Our target is a YbaK/aminoacyl-tRNA synthetase-associated domain-containing protein from Pyrobaculum.

Target sequence: MSRISLEDFGEVIRLAEPVRTVKEAARAVGVEEGKIVKTLVVKCGGEFKAYIIRGTKKLDLKKLGCSMATPQEVLNMTGYPVGGVPPVLNIPVYIDIDLLKDEYVYGGGGDDYSLLKFQPRVLVERGVAKPVEL

Starting minibinder: RRRFRRGETREERREERREEAREERERKRLHRRIKRFYERDLRESRNPRERRLIRKFLFELDYAYDNGADVETLRGLLRALRRAMRQ

Co-folded model of the target and the binder:
Amino acid sequence: MSRISLEDFGEVIRLAEPVRTVKEAARAVGVEEGKIVKTLVVKCGGEFKAYIIRGTKKLDLKKLGCSMATPQEVLNMTGYPVGGVPPVLNIPVYIDIDLLKDEYVYGGGGDDYSLLKFQPRVLVERGVAKPVEL
Amino acid sequence: RRRFRRGETREERREERREEAREERERKRLHRRIKRFYERDLRESRNPRERRLIRKFLFELDYAYDNGADVETLRGLLRALRRAMRQ
Repeated sequence: MSRISLEDFGEVIRLAEPVRTVKEAARAVGVEEGKIVKTLVVKCGGEFKAYIIRGTKKLDLKKLGCSMATPQEVLNMTGYPVGGVPPVLNIPVYIDIDLLKDEYVYGGGGDDYSLLKFQPRVLVERGVAKPVEL
Repeated sequence: RRRFRRGETREERREERREEAREERERKRLHRRIKRFYERDLRESRNPRERRLIRKFLFELDYAYDNGADVETLRGLLRALRRAMRQ
């Protein structure tokens, strides 16, 4: 299965120390916490999909009719560990329309030593994420 | 034929919000209790494998909690840790 090149969608930033929280990520790149996004993998009616939201926001799993994918399911379905899931995947990806306000945001870069700086609008323009109101 | 009245619908919504608040308090309490227990275990452990399992679990627990996982999901993570530690 081909791997998606994250560099085609943004700048991969390597970190000297691992980041595991929104606060740690924001500090590492010198931005507000609202500029950090997360890619949440969920299971909805037997299907896996992902939602990109601000790191400071929570996904309403009940409203969506979904449950969180387990860490093993995330690894199996995406090839990435929880906490490192980038915004471009081989499963369906939805992006919170609120993020289209921002020119750049920072998300998972594949592991806890990497972040991806990207433009949310580019994901929509290239058809790799579908905007959704959350 | 029976239909919902306006007052019945409003009362049903209030009850639903109260139930959600109770569930959120239980979720928060469970997360805190599990976290405190295993943070202590991590500080006391001298077994490298056990320490790796607990560190991974604590990260996964916080990640799930912060992203709205329900009580059963949090308990499932705990059960998985306990299975891994028993082998």

Every structure here comes from a model, and every effect on binding is predicted from those structures rather than measured.

## Mutant 1

We put leucine in place of the binder's Ala64, in helix 2, and tyrosine in place of its loop residue Ala69. The pair is predicted to be harmful. Both alanines only graze the target's Met68, and with the larger side chains the binder cannot be placed reliably. Crowding is one possible reason. The starting design remains the baseline.

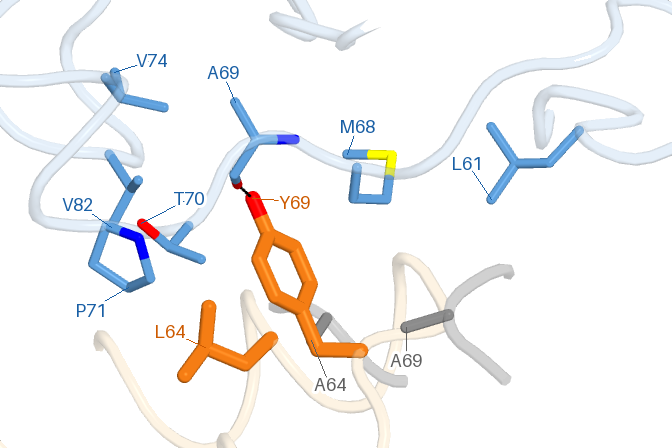
Leu64 and Tyr69 near target Met68 and Leu61, with old side chains gray, new ones orange and target residues blue. These views use one predicted model apiece and draw its polar contacts as dashes; the discussion ignores those that don't recur across predictions.

## Mutant 2

Serine in place of Arg2, with leucine in place of Thr73, gives a predicted gain. Loop position 2 makes no lasting contact either way. In helix 3, Thr73 makes none either, but leucine reaches the target's Met68 and Thr70. That added nonpolar contact is the likelier explanation, and both edits enter the baseline.

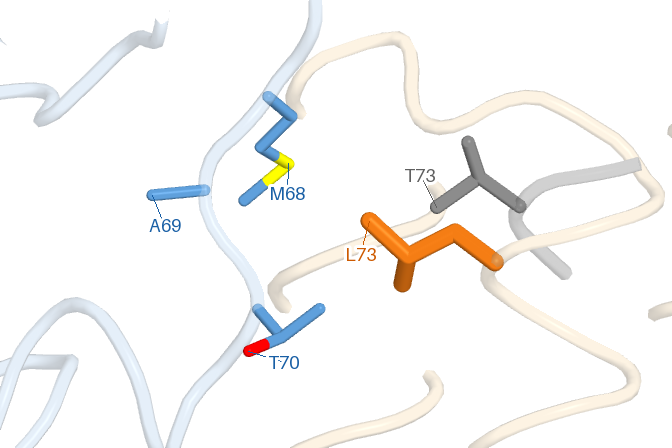
Leucine in place of Thr73, with target Met68, Ala69 and Thr70.

## Mutant 3

Next comes tyrosine in place of both Gly68 and Leu77, for a large predicted loss. The binder's loop glycine skims target Leu61, and Leu77, in helix 3, rests on target Pro71. The mutant has no dependable binding position, perhaps because the loop needs glycine's flexibility or a ring lacks room. We keep the baseline.

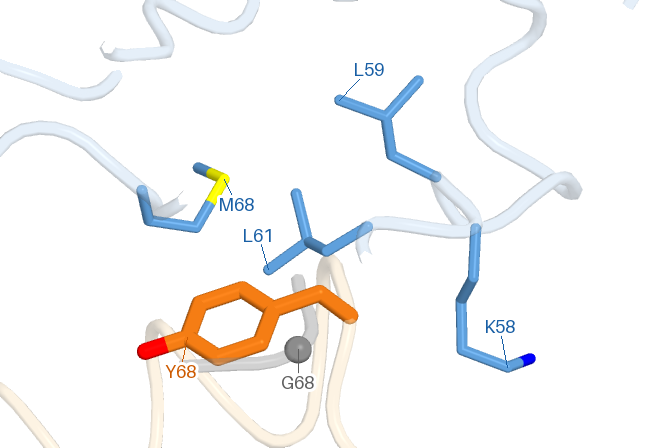
Tyrosine in place of Gly68, near target Lys58, Leu61 and Met68.

## Mutant 4

In helix 2, phenylalanine in place of Glu60 and leucine in place of Tyr63 are predicted to be very harmful. Phe60 extends its position's reach from target Pro71 to Met68, Thr70 and Val82, while Leu63 trades target Val82 for Lys38. Elsewhere, binder Asn67 loses its hydrogen bond to Lys38, and binder Arg55 approaches the like-charged target Arg20. Extra local contact seems to come at the expense of the overall fit, and neither edit stays.

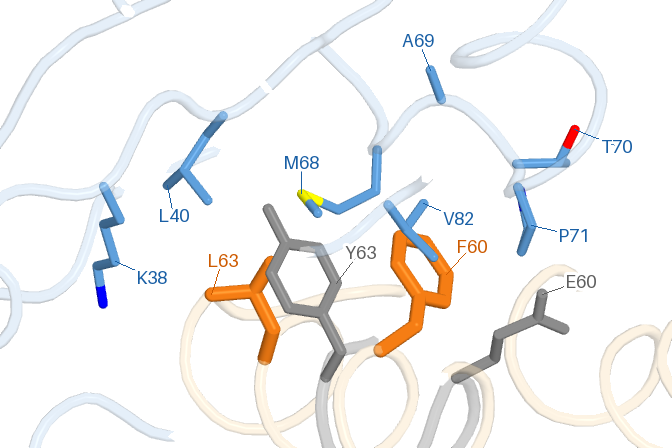
Phe60 and Leu63, with target Lys38, Leu40, Met68, Pro71 and Val82.

## Mutant 5

With tryptophan in place of Phe59 and phenylalanine in place of Tyr63, both in helix 2, we see a large predicted loss. Trp59 still lies against target Arg20, Val82 and Gly83, and adds a hydrogen bond to Arg20's backbone. Phe63 retains target Leu40, Met68 and Val82. The contacts do not explain the loss; the baseline stands.

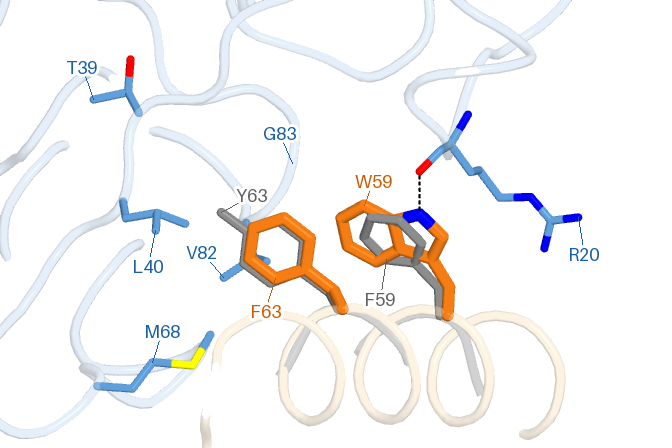
Trp59 and Phe63, with target Arg20, Leu40, Met68, Val82 and Gly83.

## Mutant 6

Aspartate in place of Glu60, together with methionine in place of Leu77, is predicted to be harmful. Both positions touch target Pro71 before and after. A shorter acid or a more flexible chain might fit the proline less snugly, but the contacts offer no clear cause. We drop both edits.

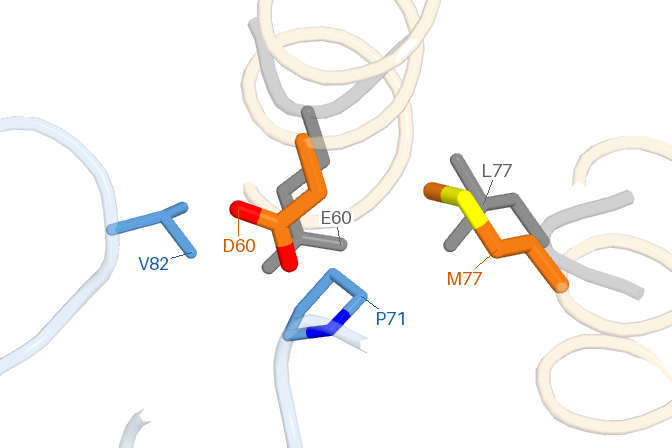
Asp60 and Met77, with target Pro71 and Val82.

## Mutant 7

Now take valine in place of Phe59 and phenylalanine in place of Tyr63. The predicted loss is large. Phe63 keeps its partners, but Val59 reaches only target Arg20, giving up Val82 and Gly83, and binder Leu73 slips off target Thr70. Valine is probably too short to span the patch that phenylalanine covers. The baseline holds.

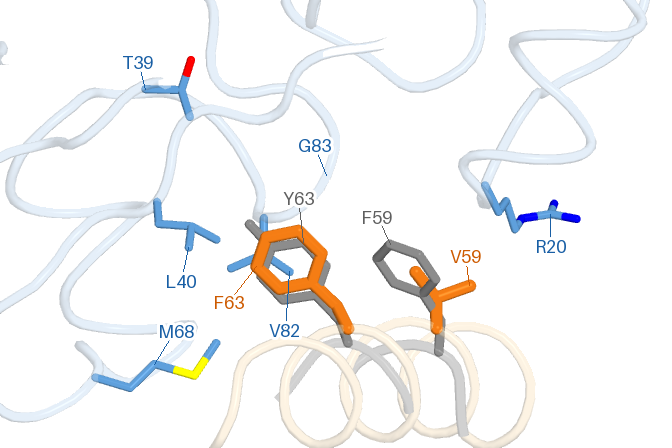
Val59 and Phe63, with target Arg20, Leu40, Val82 and Gly83.

## Mutant 8

Serine in place of both the binder's Asn67 and its Ala69 is predicted to be very harmful. From helix 2, Asn67 hydrogen-bonds to target Lys38 and touches Leu40 and Met68; serine keeps only Met68. Ser69 moves closer to that methionine, while binder Tyr63 loses it. Serine's shorter reach at 67 plausibly matters most, and we keep neither edit.

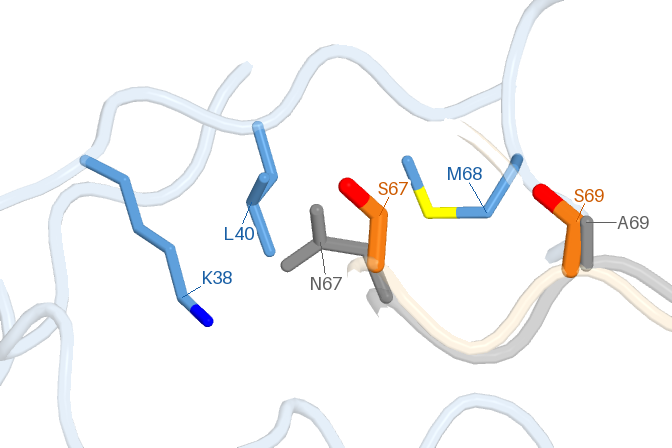
Ser67 and Ser69, with target Lys38, Leu40 and Met68.

## Mutant 9

Aspartate in place of Glu60 and leucine in place of Tyr63 bring a large predicted loss. The original residues cover target Pro71, Leu40, Met68 and Val82, whereas the mutant cannot be positioned with confidence. Each edit has already appeared in another predicted loss, so either could contribute. The baseline is unchanged.

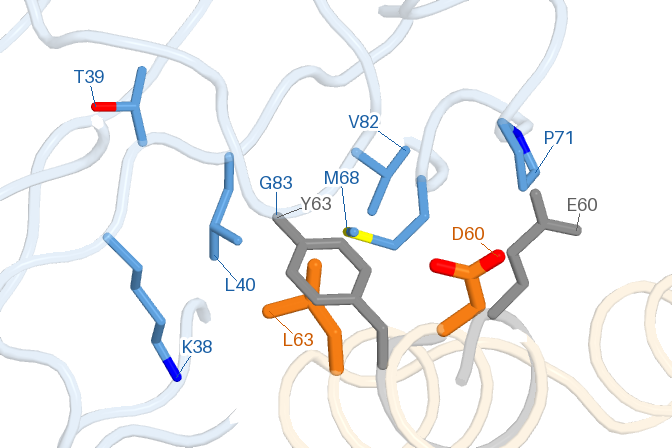
Asp60 and Leu63, with target Leu40, Met68, Pro71 and Val82.

## Mutant 10

Aspartate in place of Glu20, with tyrosine in place of Ala64, is predicted to be very helpful. In helix 1, Asp20 preserves a salt bridge to target Lys62, and binder Glu16 joins it. Where Ala64 touches only target Met68, tyrosine also covers Ala69, Thr70, Pro71 and Val82, and hydrogen-bonds to the backbone of target Ala69. The binder's own Ala69 settles against Met68 as Tyr63 leaves it. Filling this largely nonpolar patch probably drives the gain, though neither edit is tested alone. This is our new baseline.

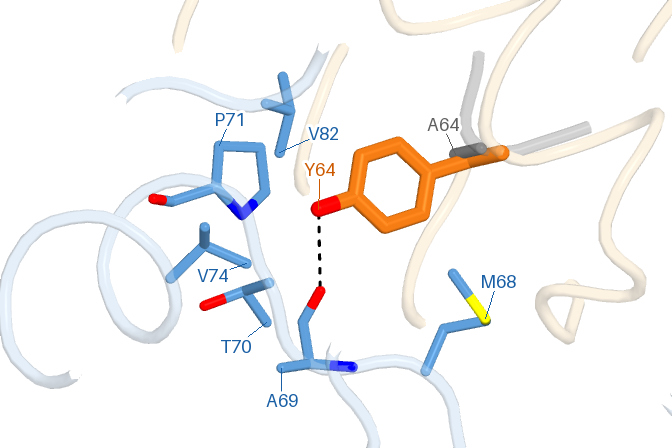
Tyrosine in place of Ala64, with target Met68, Ala69, Thr70, Pro71 and Val82.

## Mutant 11

Phenylalanine in place of both Tyr63 and Leu77 is predicted to be harmless. Phe63 retains target Leu40 and Val82, while Phe77 only brushes target Pro71, which binder Glu60 no longer touches. The hydroxyl at 63 looks dispensable, hinting that position 59 lies behind the losses in mutants 5 and 7. With no gain, we keep the baseline.

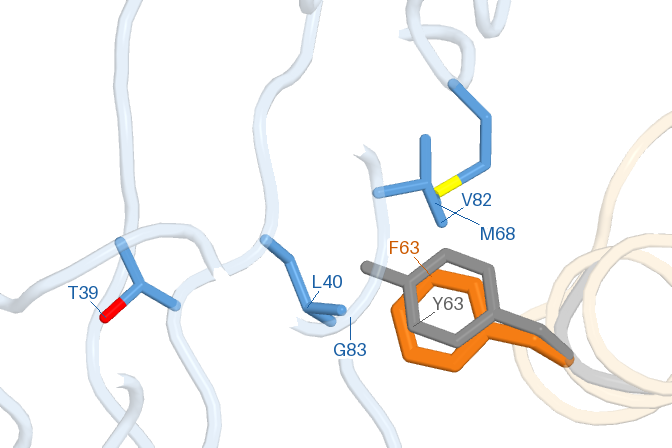
Phenylalanine in place of Tyr63, with target Leu40, Met68 and Val82.

## Mutant 12

Alanine in place of Glu8 and methionine in place of Tyr64 produce essentially no predicted change. Position 8, in helix 1, stays clear of the target. Met64 keeps only target Met68 and Pro71 and lacks the backbone hydrogen bond, so a flexible nonpolar chain can apparently stand in for the ring. Neither edit is adopted.

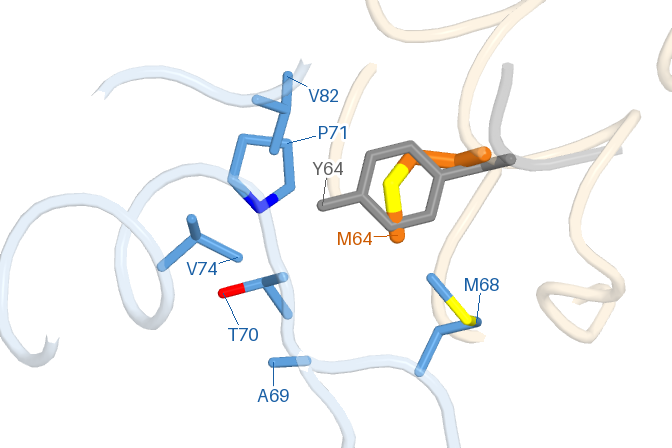
Methionine in place of Tyr64, with target Met68 and Pro71.

## Mutant 13

Methionine in place of the binder's Ala69, plus glutamine in place of Leu73, is predicted to be very harmful. Both positions lose target Met68, and 73 also loses Thr70. Both salt bridges to target Lys62 vanish, and binder Arg27 nears the like-charged target Lys58. Bulk in the loop or polarity at 73 may be displacing the binder. We stay with the baseline.

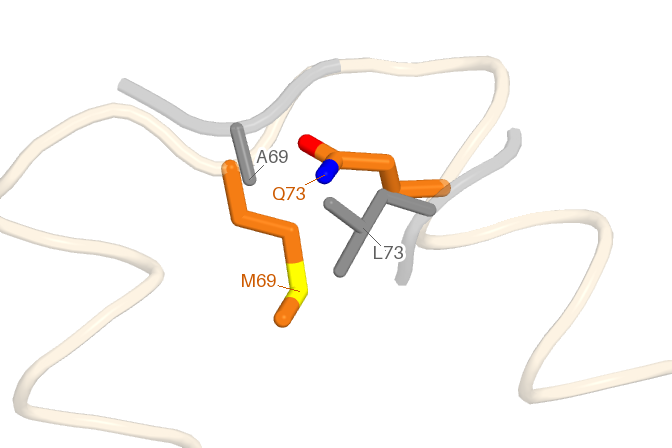
Met69 and Gln73, with the old binder overlaid on the new pose and no target residue close enough to draw.

## Mutant 14

A predicted loss follows from phenylalanine in place of Tyr64 and valine in place of Leu73. Phe64 keeps tyrosine's partners but loses its hydrogen bond, and Val73 falls short of target Met68 and Thr70. Since methionine at 64 manages without that bond, the shorter chain at 73 is the likelier cause. Both edits are set aside.

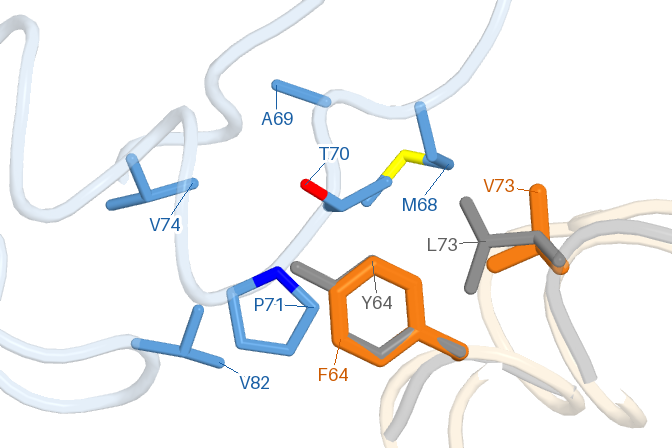
Phe64 and Val73, with target Met68, Ala69, Thr70 and Pro71.

## Mutant 15

Arginine in place of Glu16 and leucine in place of Tyr64 are predicted to be harmful. The charge reversal removes a salt bridge to target Lys62, although binder Glu23 forms another. Leu64 keeps just target Met68 and Pro71, as methionine does, so leucine's branched shape or the added positive charge may be responsible. The baseline stays.

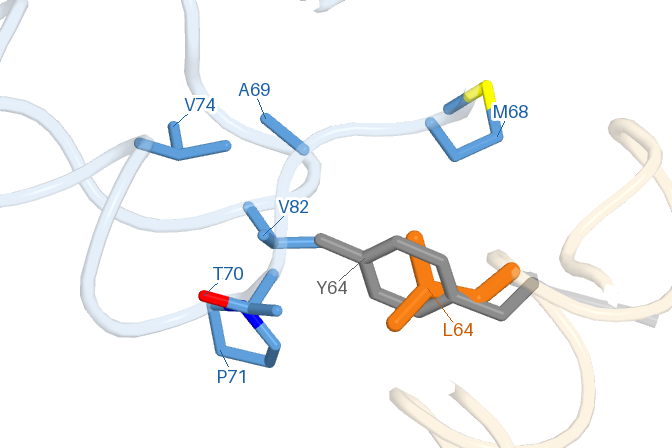
Leucine in place of Tyr64, with target Met68 and Pro71.

## Mutant 16

In helix 2, glutamine in place of Tyr63 and leucine in place of Asp66 give a predicted loss. Position 66 only skims target Lys58 either way. Gln63 abandons target Leu40 and Val82 and merely grazes Arg20, while binder Glu16, Ala69 and Leu73 also shed contacts. A polar amide is probably a poor substitute for a ring on this greasy surface. Neither edit is kept.

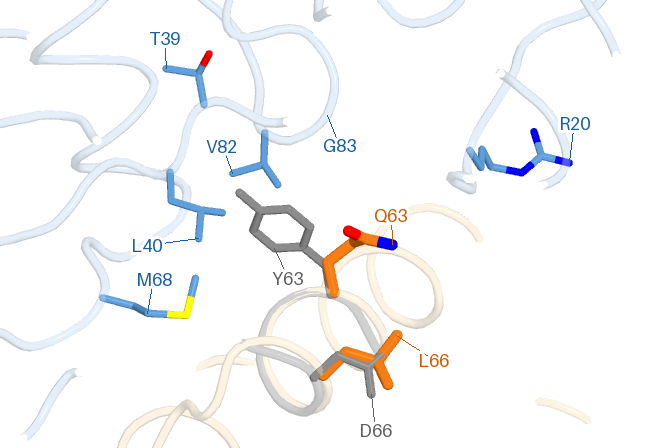
Gln63 and Leu66, with target Arg20, Leu40 and Val82.

## Mutant 17

Isoleucine in place of Glu16 and arginine in place of Lys28, both in helix 1, are predicted to be harmless. Position 28 has no stable contact in either form. Ile16 gives up the salt bridge to target Lys62, suggesting that Asp20's bridge is enough. The baseline is retained.

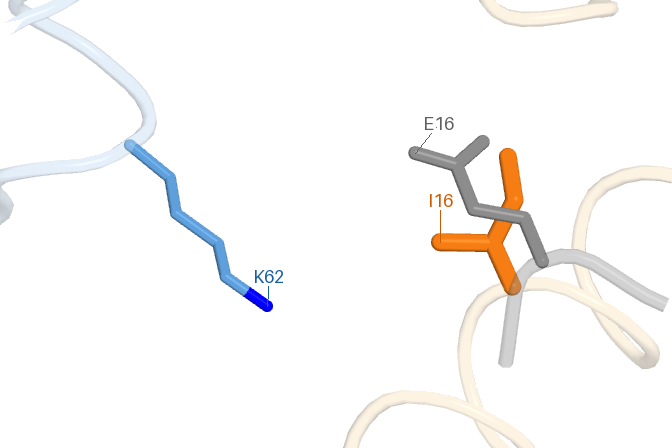
Isoleucine in place of Glu16, with target Lys62.

## What this target wants

The best design overall is mutant 10, carrying Ser2, Asp20, Tyr64 and Leu73. It has a confidently modelled interface and a large predicted gain over the start.

Final sequence: RSRFRRGETREERREERREDAREERERKRLHRRIKRFYERDLRESRNPRERRLIRKFLFELDYYYDNGADVELLRGLLRALRRAMRQ

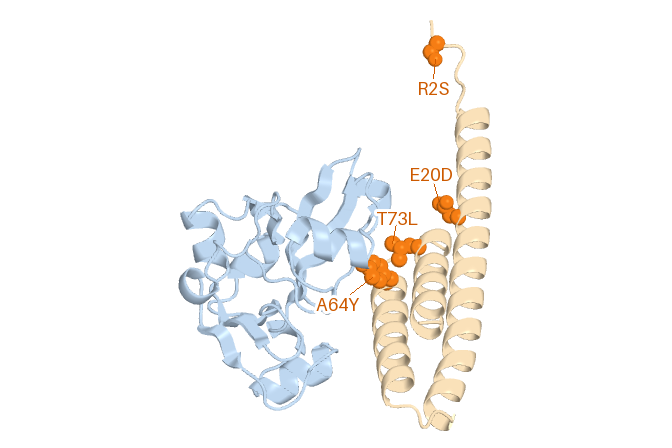
The whole final complex, with the target pale blue, the binder pale orange and side chains that differ from the start as orange spheres.

The predictions favor nonpolar coverage of the target's Leu40, Met68, Pro71 and Val82, mostly from helix 2. That means phenylalanine at binder position 59, against target Arg20, Val82 and Gly83; tyrosine or phenylalanine at 63; and tyrosine or methionine at 64. From helix 3, they favor leucine at 73 to reach target Met68 and Thr70, and leucine at 77 beside Pro71, where phenylalanine is also tolerated.

Around that core, they favor the binder's Asn67 for its hydrogen bond to target Lys38, its Glu60 beside Pro71, and an acid in helix 1 facing target Lys62.

Because the edits come in pairs, the cautions are inferences: avoid bulk at binder loop positions 68 and 69, resizing 59 or 60, removing the ring at 63, shortening 67, a short or polar residue at 73, and positive charges facing the target's lysines and Arg20.